# Fitting a nanobody to a bacterial kinase domain

How do you grip a surface that mixes positive charge with greasy patches? On our target, a protein kinase domain-containing protein from Fusobacterium, the site places lysines and arginines beside leucines and aromatic rings, across helices and loops. A binder has to accommodate both.

Target sequence: MERKQLDSVLLREGKQFITYLITDEKGEKGILKLINPEYLKYDERYEKVKEQFQFEKQLLNLLKIEGIPKYIDGGENFLHLSYISGENLKKYVKMKELTLDEIENIICSIGEIVKKLHRYRVIHCDIKPENIIYDGEKISLIDFGSGAFQGEESIYIQGSKGFSAPEIYIKGMKRDIEDDTYSIAAVYQWLLNEKGYIDNIKDNEIFKIGLADKREKRFKSTDELIGAIKKIRRE

Starting nanobody: QVQLQESGGGLVQAGGSLRLSCAASGSLADADLTGWYRQAPGKQREFVAISRDEHGGYAGSVKGRFTISRDNAKNTVYLQMNSLEPEDTAVYYCNVEISEVQYWGQGTQVTVSA

In silico complex, binder last:
Amino acid sequence: MERKQLDSVLLREGKQFITYLITDEKGEKGILKLINPEYLKYDERYEKVKEQFQFEKQLLNLLKIEGIPKYIDGGENFLHLSYISGENLKKYVKMKELTLDEIENIICSIGEIVKKLHRYRVIHCDIKPENIIYDGEKISLIDFGSGAFQGEESIYIQGSKGFSAPEIYIKGMKRDIEDDTYSIAAVYQWLLNEKGYIDNIKDNEIFKIGLADKREKRFKSTDELIGAIKKIRRE
Amino acid sequence: QVQLQESGGGLVQAGGSLRLSCAASGSLADADLTGWYRQAPGKQREFVAISRDEHGGYAGSVKGRFTISRDNAKNTVYLQMNSLEPEDTAVYYCNVEISEVQYWGQGTQVTVSA
């Protein structure tokens, strides 16, 4: 690695990627994401991981929306992204109490980010607690490498059990808005369950629609899903 | 209200090139997004290209062959189409989004002969 920096701290070393927290000469924090060459040279999927990485670069250059990382710099095998403060939602719920109002606000914030993403015809395809960063006030969505433009296949299928729509696991299936609304509904259900609120809300109708096996039976937009949640909460 | 007029379609041999133009009745400086879509007979309209400023995204079937661009002085969006294949035969539609409202052109026919 030949970037000039004052400090780098290993945050994660996975099979596909290595992630560092970096601090530049001016003291500004960022994220350096690298393809892991040591583990990937023995994996037949290496070329797909490279394509996934370049697609994330393409998407982050196209997207200009609040609540996602900004692309700063990159090359064939690295991405330099803006730092997003906070903790992934999976860890956050283990450490903090959340009220029903806070859960609703979290889901609404995710919905607003994803609504903007869909205006760019981009489907995230991997919305889950680990990809949602929360600092107690602001929600951010990360990890766009599994995404696709609406009507196209994803480069690399990497679904997440319990959060990904059934279509994600079907080879050759084209991505659509309902794949993300499914995942948002799954995160909402997960939050309620983690905090013991399942019986306190009449949410069965939300999940019957939002988590329907058939895409055409689901909410058609994030606005529909969020509107249904708000309506039930008011009753 | 914005009106969009596509031009530049026509008949071309496989391997050839065409440049589509989309003239807007108002300033494109207010556009959030510009794009091109296409619809072959009996098929659903499909995404071809989308652009914000200097950045763009392309459908996999056209990537490397098609280029979206614009000329702000002329209020015109372009689609440069190279290495055309018979499968590119379709009506091509220009799309502009301003303040969350989408505007569409009437389309221009592109026919690619074998």

Residues are numbered sequentially along each chain, without an antibody scheme. All structures and effects are computed, with outcomes taken from interface scores rather than experiments. Each round makes replacements in the nanobody and compares the result with the working design, the best so far.

## Round 1

We begin with Arg52→Asn + His55→Ile + Glu97→Tyr. In CDR2, Arg52 hydrogen-bonds to the target's backbone at Asn61 and Leu62, and lies against Leu62, Tyr120 and the like-charged Lys64. His55 rests on target Asn61, while Glu97, in CDR3, grazes target Arg119.

Predicted binding is reduced. Asn52 keeps the backbone bonds but loses the packing on Leu62 and Tyr120. Ile55 adds contact with Leu62 and Tyr97 leans on Arg119, apparently without compensating.

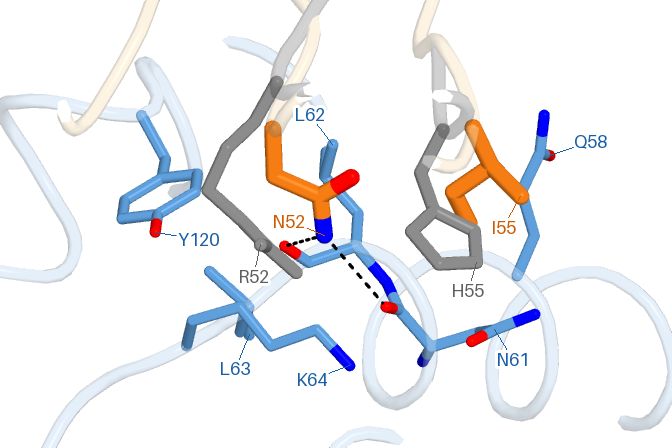
Arg52→Asn + His55→Ile near target Asn61, Leu62 and Lys64, with old side chains gray, new ones orange and target residues blue. Here and below, any dashes link polar atoms that lie close in one sampled model; the text goes by what most predictions agree on, which may be fewer bonds.

## Round 2

Next comes Leu33→Tyr + Gly57→Ser + Gln102→Tyr. Leu33, in CDR1, sits against target Tyr120. Gly57 brushes the target's Gln58 and Phe149, and Gln102 its Arg121.

The variant is far inferior by the score, and cannot be placed reliably. All three side chains grow, so crowding is one possibility.

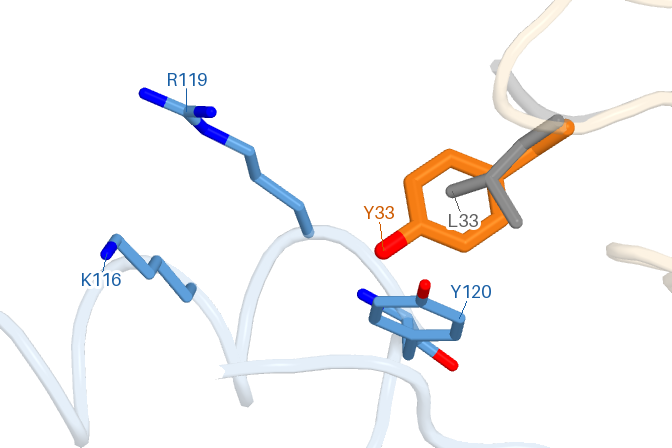
Leu33→Tyr, overlaid on the earlier pose, with target Lys116, Arg119 and Tyr120.

## Round 3

Now consider His55→Lys alone, where the histidine rests on target Asn61.

Predicted binding is improved, and this becomes the working design. Lysine touches the same residue, so the contacts do not explain the gain.

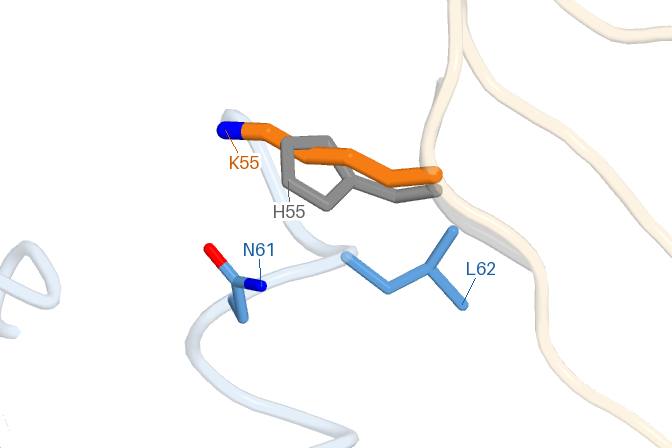
His55→Lys beside target Asn61 and Leu62.

## Round 4

Here we have Arg52→Phe + Lys55→His + Glu100→Asp. Arg52 bonds to the target's backbone, Lys55 meets its Asn61, and Glu100 lies along its Arg119.

The modelled interface deteriorates sharply and the nanobody shifts. His55 moves to target Phe149, and Asp100 pairs with target Lys116. Phe52 still touches Leu62 and Tyr120, but its ring cannot make the backbone hydrogen bonds, which may remove an anchor.

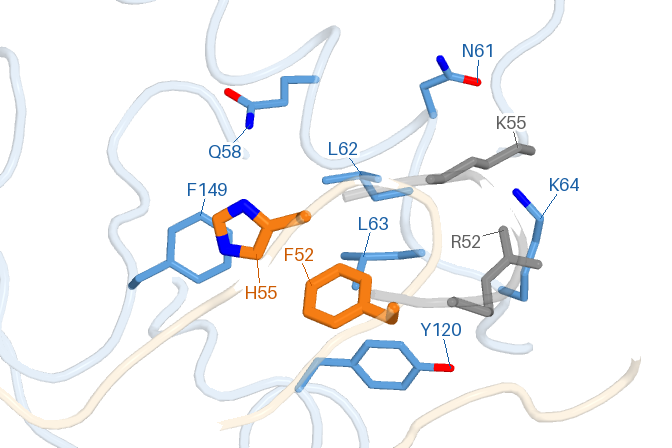
Arg52→Phe + Lys55→His with target Asn61, Leu62, Tyr120 and Phe149.

## Round 5

Take Leu33→Asn + Arg52→Lys + Ala59→Gly. Leu33 and Arg52 both contact target Tyr120, and Ala59 skims target Glu152.

This is expected to hurt badly, and no dependable pose emerges. Lysine keeps the charge but lacks arginine's flat, multi-donor tip, while asparagine puts a polar group where leucine packed. Either could matter.

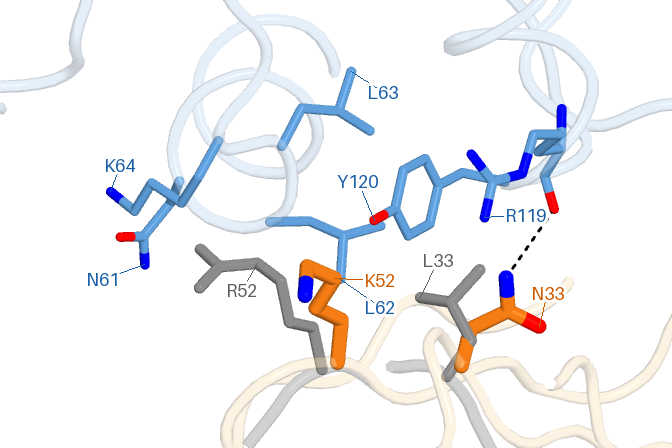
Arg52→Lys + Leu33→Asn near target Asn61, Leu62 and Tyr120.

## Round 6

We turn to Gly56→Ala + Glu97→Asp + Gln102→Glu. Gly56 grazes the target's Gln58 and Leu62. In the working design, Glu97 forms a salt bridge with target Arg119, and Gln102 hydrogen-bonds to target Arg121.

The set is predicted to stabilize the complex, and all three carry forward. Ala56 remains marginal, Asp97 keeps its bridge, and Glu102 now forms one with Arg121. That charge pairing is a plausible cause, though it is not tested alone.

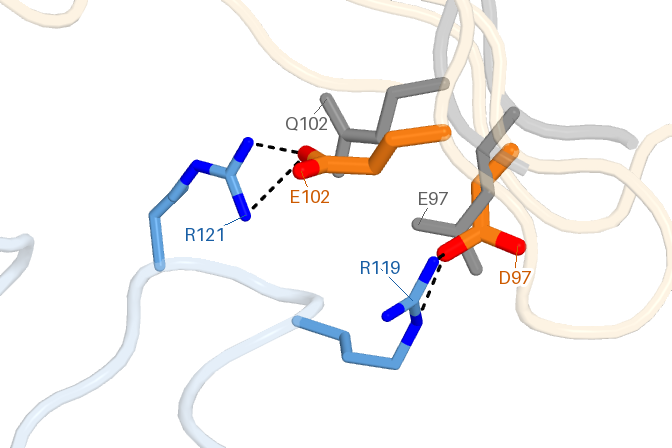
Gln102→Glu + Glu97→Asp facing target Arg119 and Arg121.

## Round 7

Ser99→Asn changes a CDR3 residue with no lasting target contact.

Predicted binding is essentially unchanged, so serine stays. Asparagine finds no steady partner either, which probably explains the indifference.

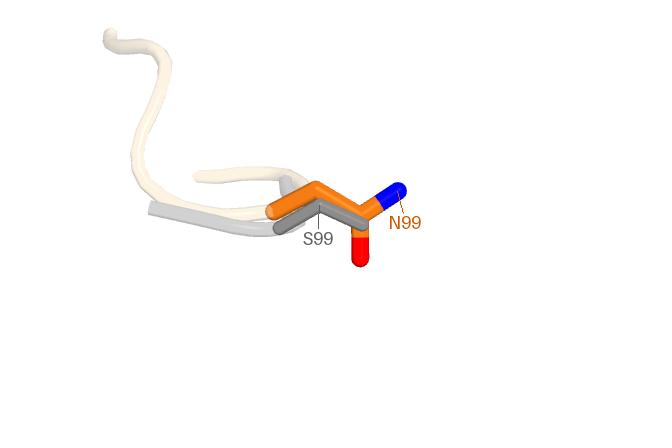
Ser99→Asn, with no target residue near enough to draw.

## Round 8

Consider Ala59→Leu + Glu100→Asp + Glu102→Tyr. Ala59 skims target Glu152. Glu100 lies against target Arg119, with a backbone hydrogen bond, and Glu102 pairs with target Arg121.

The result is inferior by the score. Leu59 packs against Glu152, Asp100 adds a salt bridge to Arg119, and Tyr102 settles on Arg119 too. Losing the Arg121 bridge may outweigh these additions.

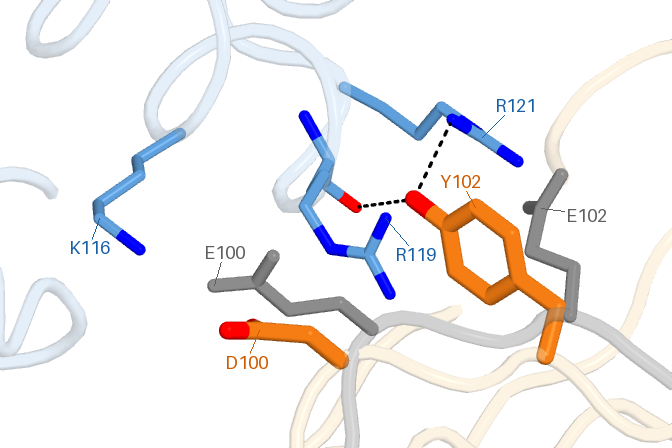
Glu100→Asp + Glu102→Tyr near target Lys116, Arg119 and Arg121.

## Round 9

Now we try Arg52→Phe by itself, at the residue that bonds to the backbone of target Asn61 and Leu62.

Predicted binding is greatly reduced, with no trustworthy pose. This time the loss belongs to one position, and it suggests that a hydrophobic ring cannot stand in for those hydrogen bonds.

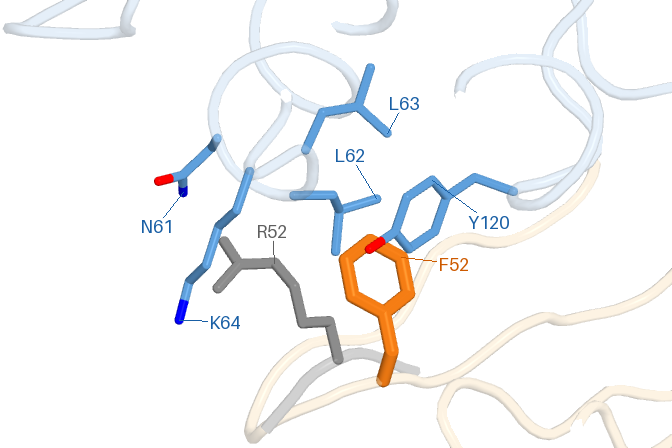
Arg52→Phe beside target Asn61, Leu62, Lys64 and Tyr120.

## Round 10

Next is Ala56→Ser + Tyr58→Ala + Asp97→Pro. Ala56 brushes the target's Gln58 and Leu62, the nanobody's Tyr58 brushes Gln58 and Phe149, and Asp97 bridges to target Arg119.

These are predicted to destabilize the complex strongly. Ser56 gains a backbone hydrogen bond with target Gln58, and Ala58 stays peripheral. Pro97 loses Arg119, although Glu100 picks up a bridge to it. The missing aspartate, or proline's constraint on the loop, could be responsible.

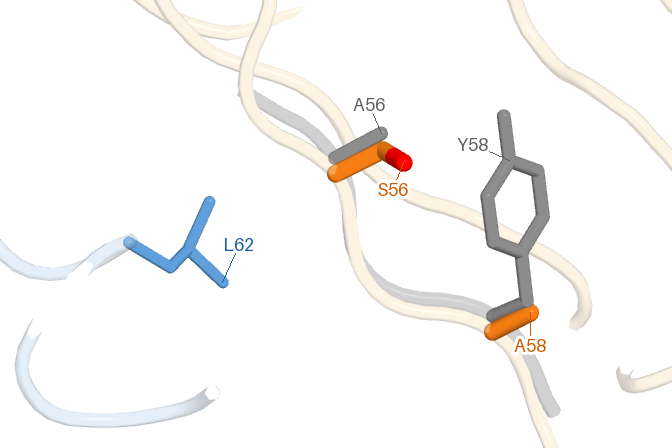
Ala56→Ser + Tyr58→Ala near target Leu62.

## Round 11

With Arg52→Gly + Glu100→Leu + Glu102→Leu, we alter the residues facing the target's Asn61–Leu62 backbone, Arg119 and Arg121, respectively.

The variant is far inferior by the score, and its placement is uncertain. Removing both the arginine and the acid that pairs with Arg121 probably leaves too little to orient the nanobody.

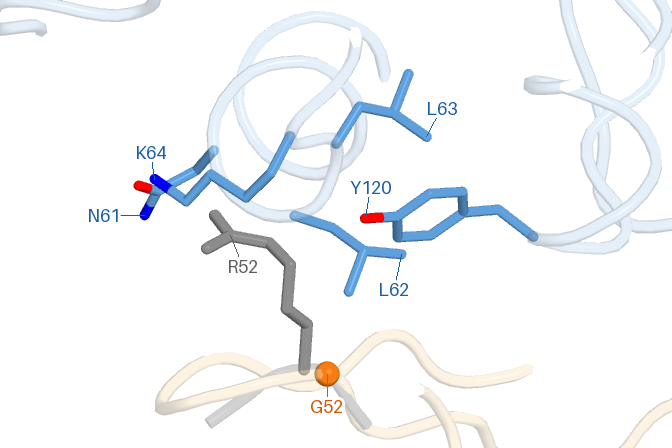
Arg52→Gly beside target Asn61, Leu62, Lys64 and Tyr120.

## Round 12

Now take Arg52→Glu + Ala56→Tyr + Asp97→Gln. Arg52 makes its backbone bonds close to the positive target Lys64, Ala56 grazes the target's Gln58 and Leu62, and Asp97 pairs with target Arg119.

The modelled interface deteriorates markedly. Glu52 hydrogen-bonds to target Tyr120, and the nanobody's Asp53 pairs with Lys64, but the Asn61 and Leu62 bonds disappear. Tyr56 adds little, and Gln97 holds Arg119 by hydrogen bonds only. Relieving the repulsion seems not to repay these losses.

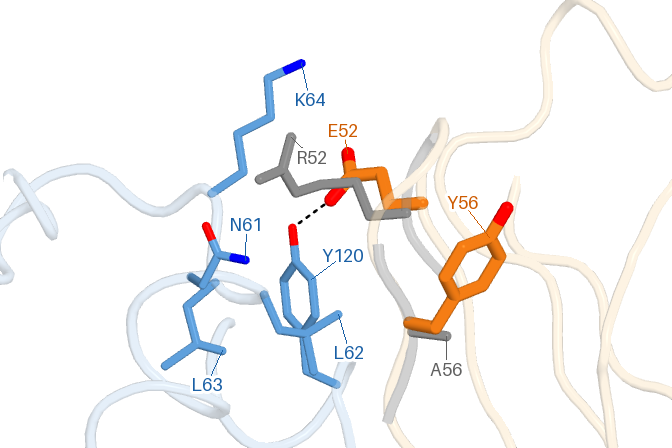
Arg52→Glu + Ala56→Tyr near target Leu62, Lys64 and Tyr120.

## Round 13

Here the replacements are Ile50→Val + Ala56→Pro + Tyr58→Gln. Ile50 presses on target Tyr120, while the other two touch the target only lightly, around its Gln58.

Expect this to hurt severely: the model finds no convincing pose. Valine may fall short of Tyr120, or proline may distort CDR2, but we cannot separate the causes.

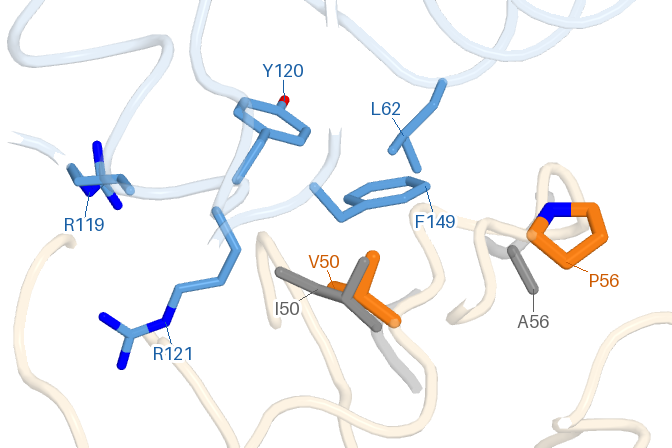
Ile50→Val + Ala56→Pro with target Leu62, Tyr120 and Phe149.

## Round 14

We move to Ala31→Val + Ser99→Asn + Glu100→Phe. Neither Ala31 nor Ser99 holds the target steadily, and Glu100 lies along target Arg119 with a backbone hydrogen bond.

The modelled interface improves, and all three enter the working design. Phe100 spreads over the target's Lys115, Lys116 and Arg119, and the nanobody's Asp32 and Asp97 also pack against Arg119. Long basic side chains offer hydrocarbon surface that a ring can cover. Phe100 is thus the likeliest contributor, though not isolated, since Val31 has no steady contact and Asn99 only grazes Arg119.

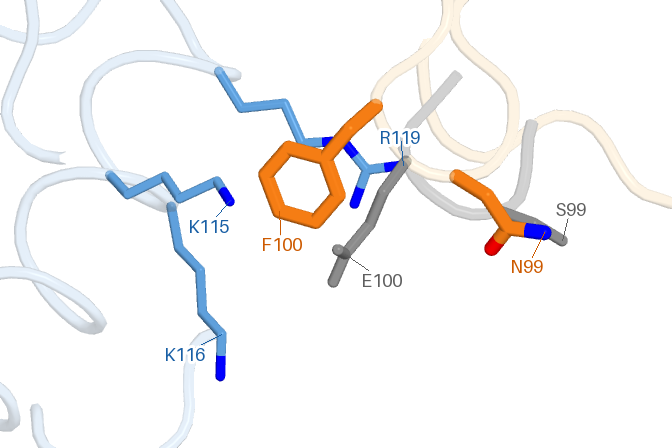
Glu100→Phe + Ser99→Asn near target Lys115, Lys116 and Arg119.

## Round 15

Consider Leu33→Tyr + Gly57→Leu + Phe100→Lys. Leu33 contacts the target's Arg119 and Tyr120, Gly57 brushes its Leu62 and Phe149, and Phe100 covers its basic patch.

Predicted binding is much reduced. Tyr33 reaches target Leu63 and the Lys64 backbone, and Leu57 packs extensively around target Leu62. But Lys100 keeps none of the ring's packing, Asp32 loses target Arg119, and Tyr37 loses its hydrogen bond to target Arg121. Added bulk and a positive charge facing a basic surface may both contribute.

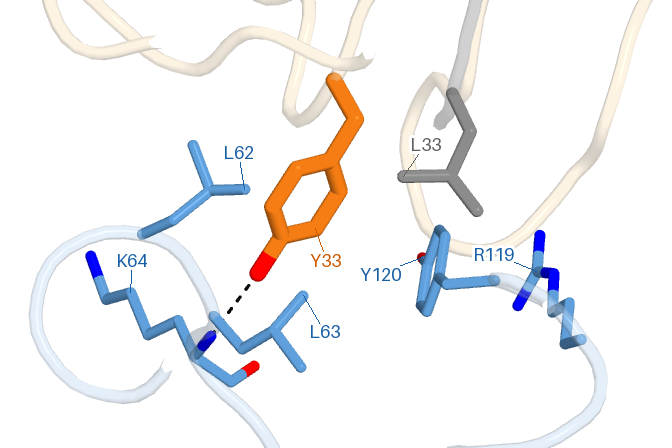
Leu33→Tyr among target Leu63, Lys64, Arg119 and Tyr120.

## What this target wants

The best design comes from round 14. It carries Ala31→Val + His55→Lys + Gly56→Ala + Glu97→Asp + Ser99→Asn + Glu100→Phe + Gln102→Glu, and is far superior to the start by the score, with a confidently predicted interface.

Final sequence: QVQLQESGGGLVQAGGSLRLSCAASGSLADVDLTGWYRQAPGKQREFVAISRDEKAGYAGSVKGRFTISRDNAKNTVYLQMNSLEPEDTAVYYCNVDINFVEYWGQGTQVTVSA

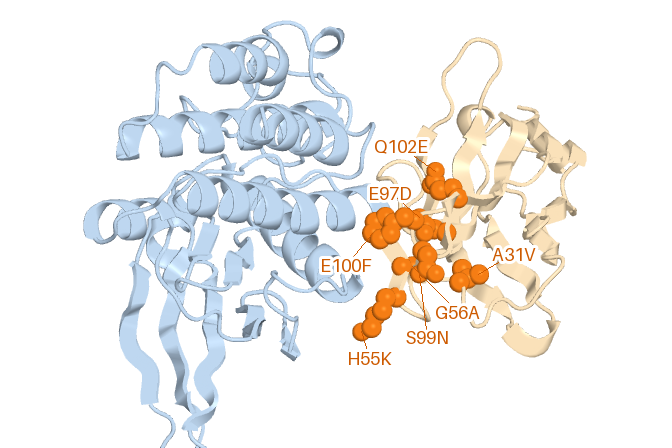
The final complex, with the target pale blue, the nanobody pale orange and side chains that differ from the start as orange spheres.

The predictions favor arginine at nanobody position 52, bonding to the backbone of target Asn61 and Leu62 despite nearby Lys64. Every variant replacing it falls behind, though only phenylalanine is tested alone. Beside it, they prefer lysine to histidine at 55.

They favor acids at 32, 97 and 102 to meet the target's Arg119 and Arg121, and an aromatic ring at 100 across its Lys115, Lys116 and Arg119. The aliphatic Leu33 and Ile50 cover target Tyr120, while framework Tyr37 holds target Arg121 and Phe47 packs on it and on target Phe149.

On the weaker evidence of combined replacements, the predictions advise against removing the acids at 97 and 102, putting lysine at 100, enlarging positions 33 and 57, or introducing proline at 56 or 97.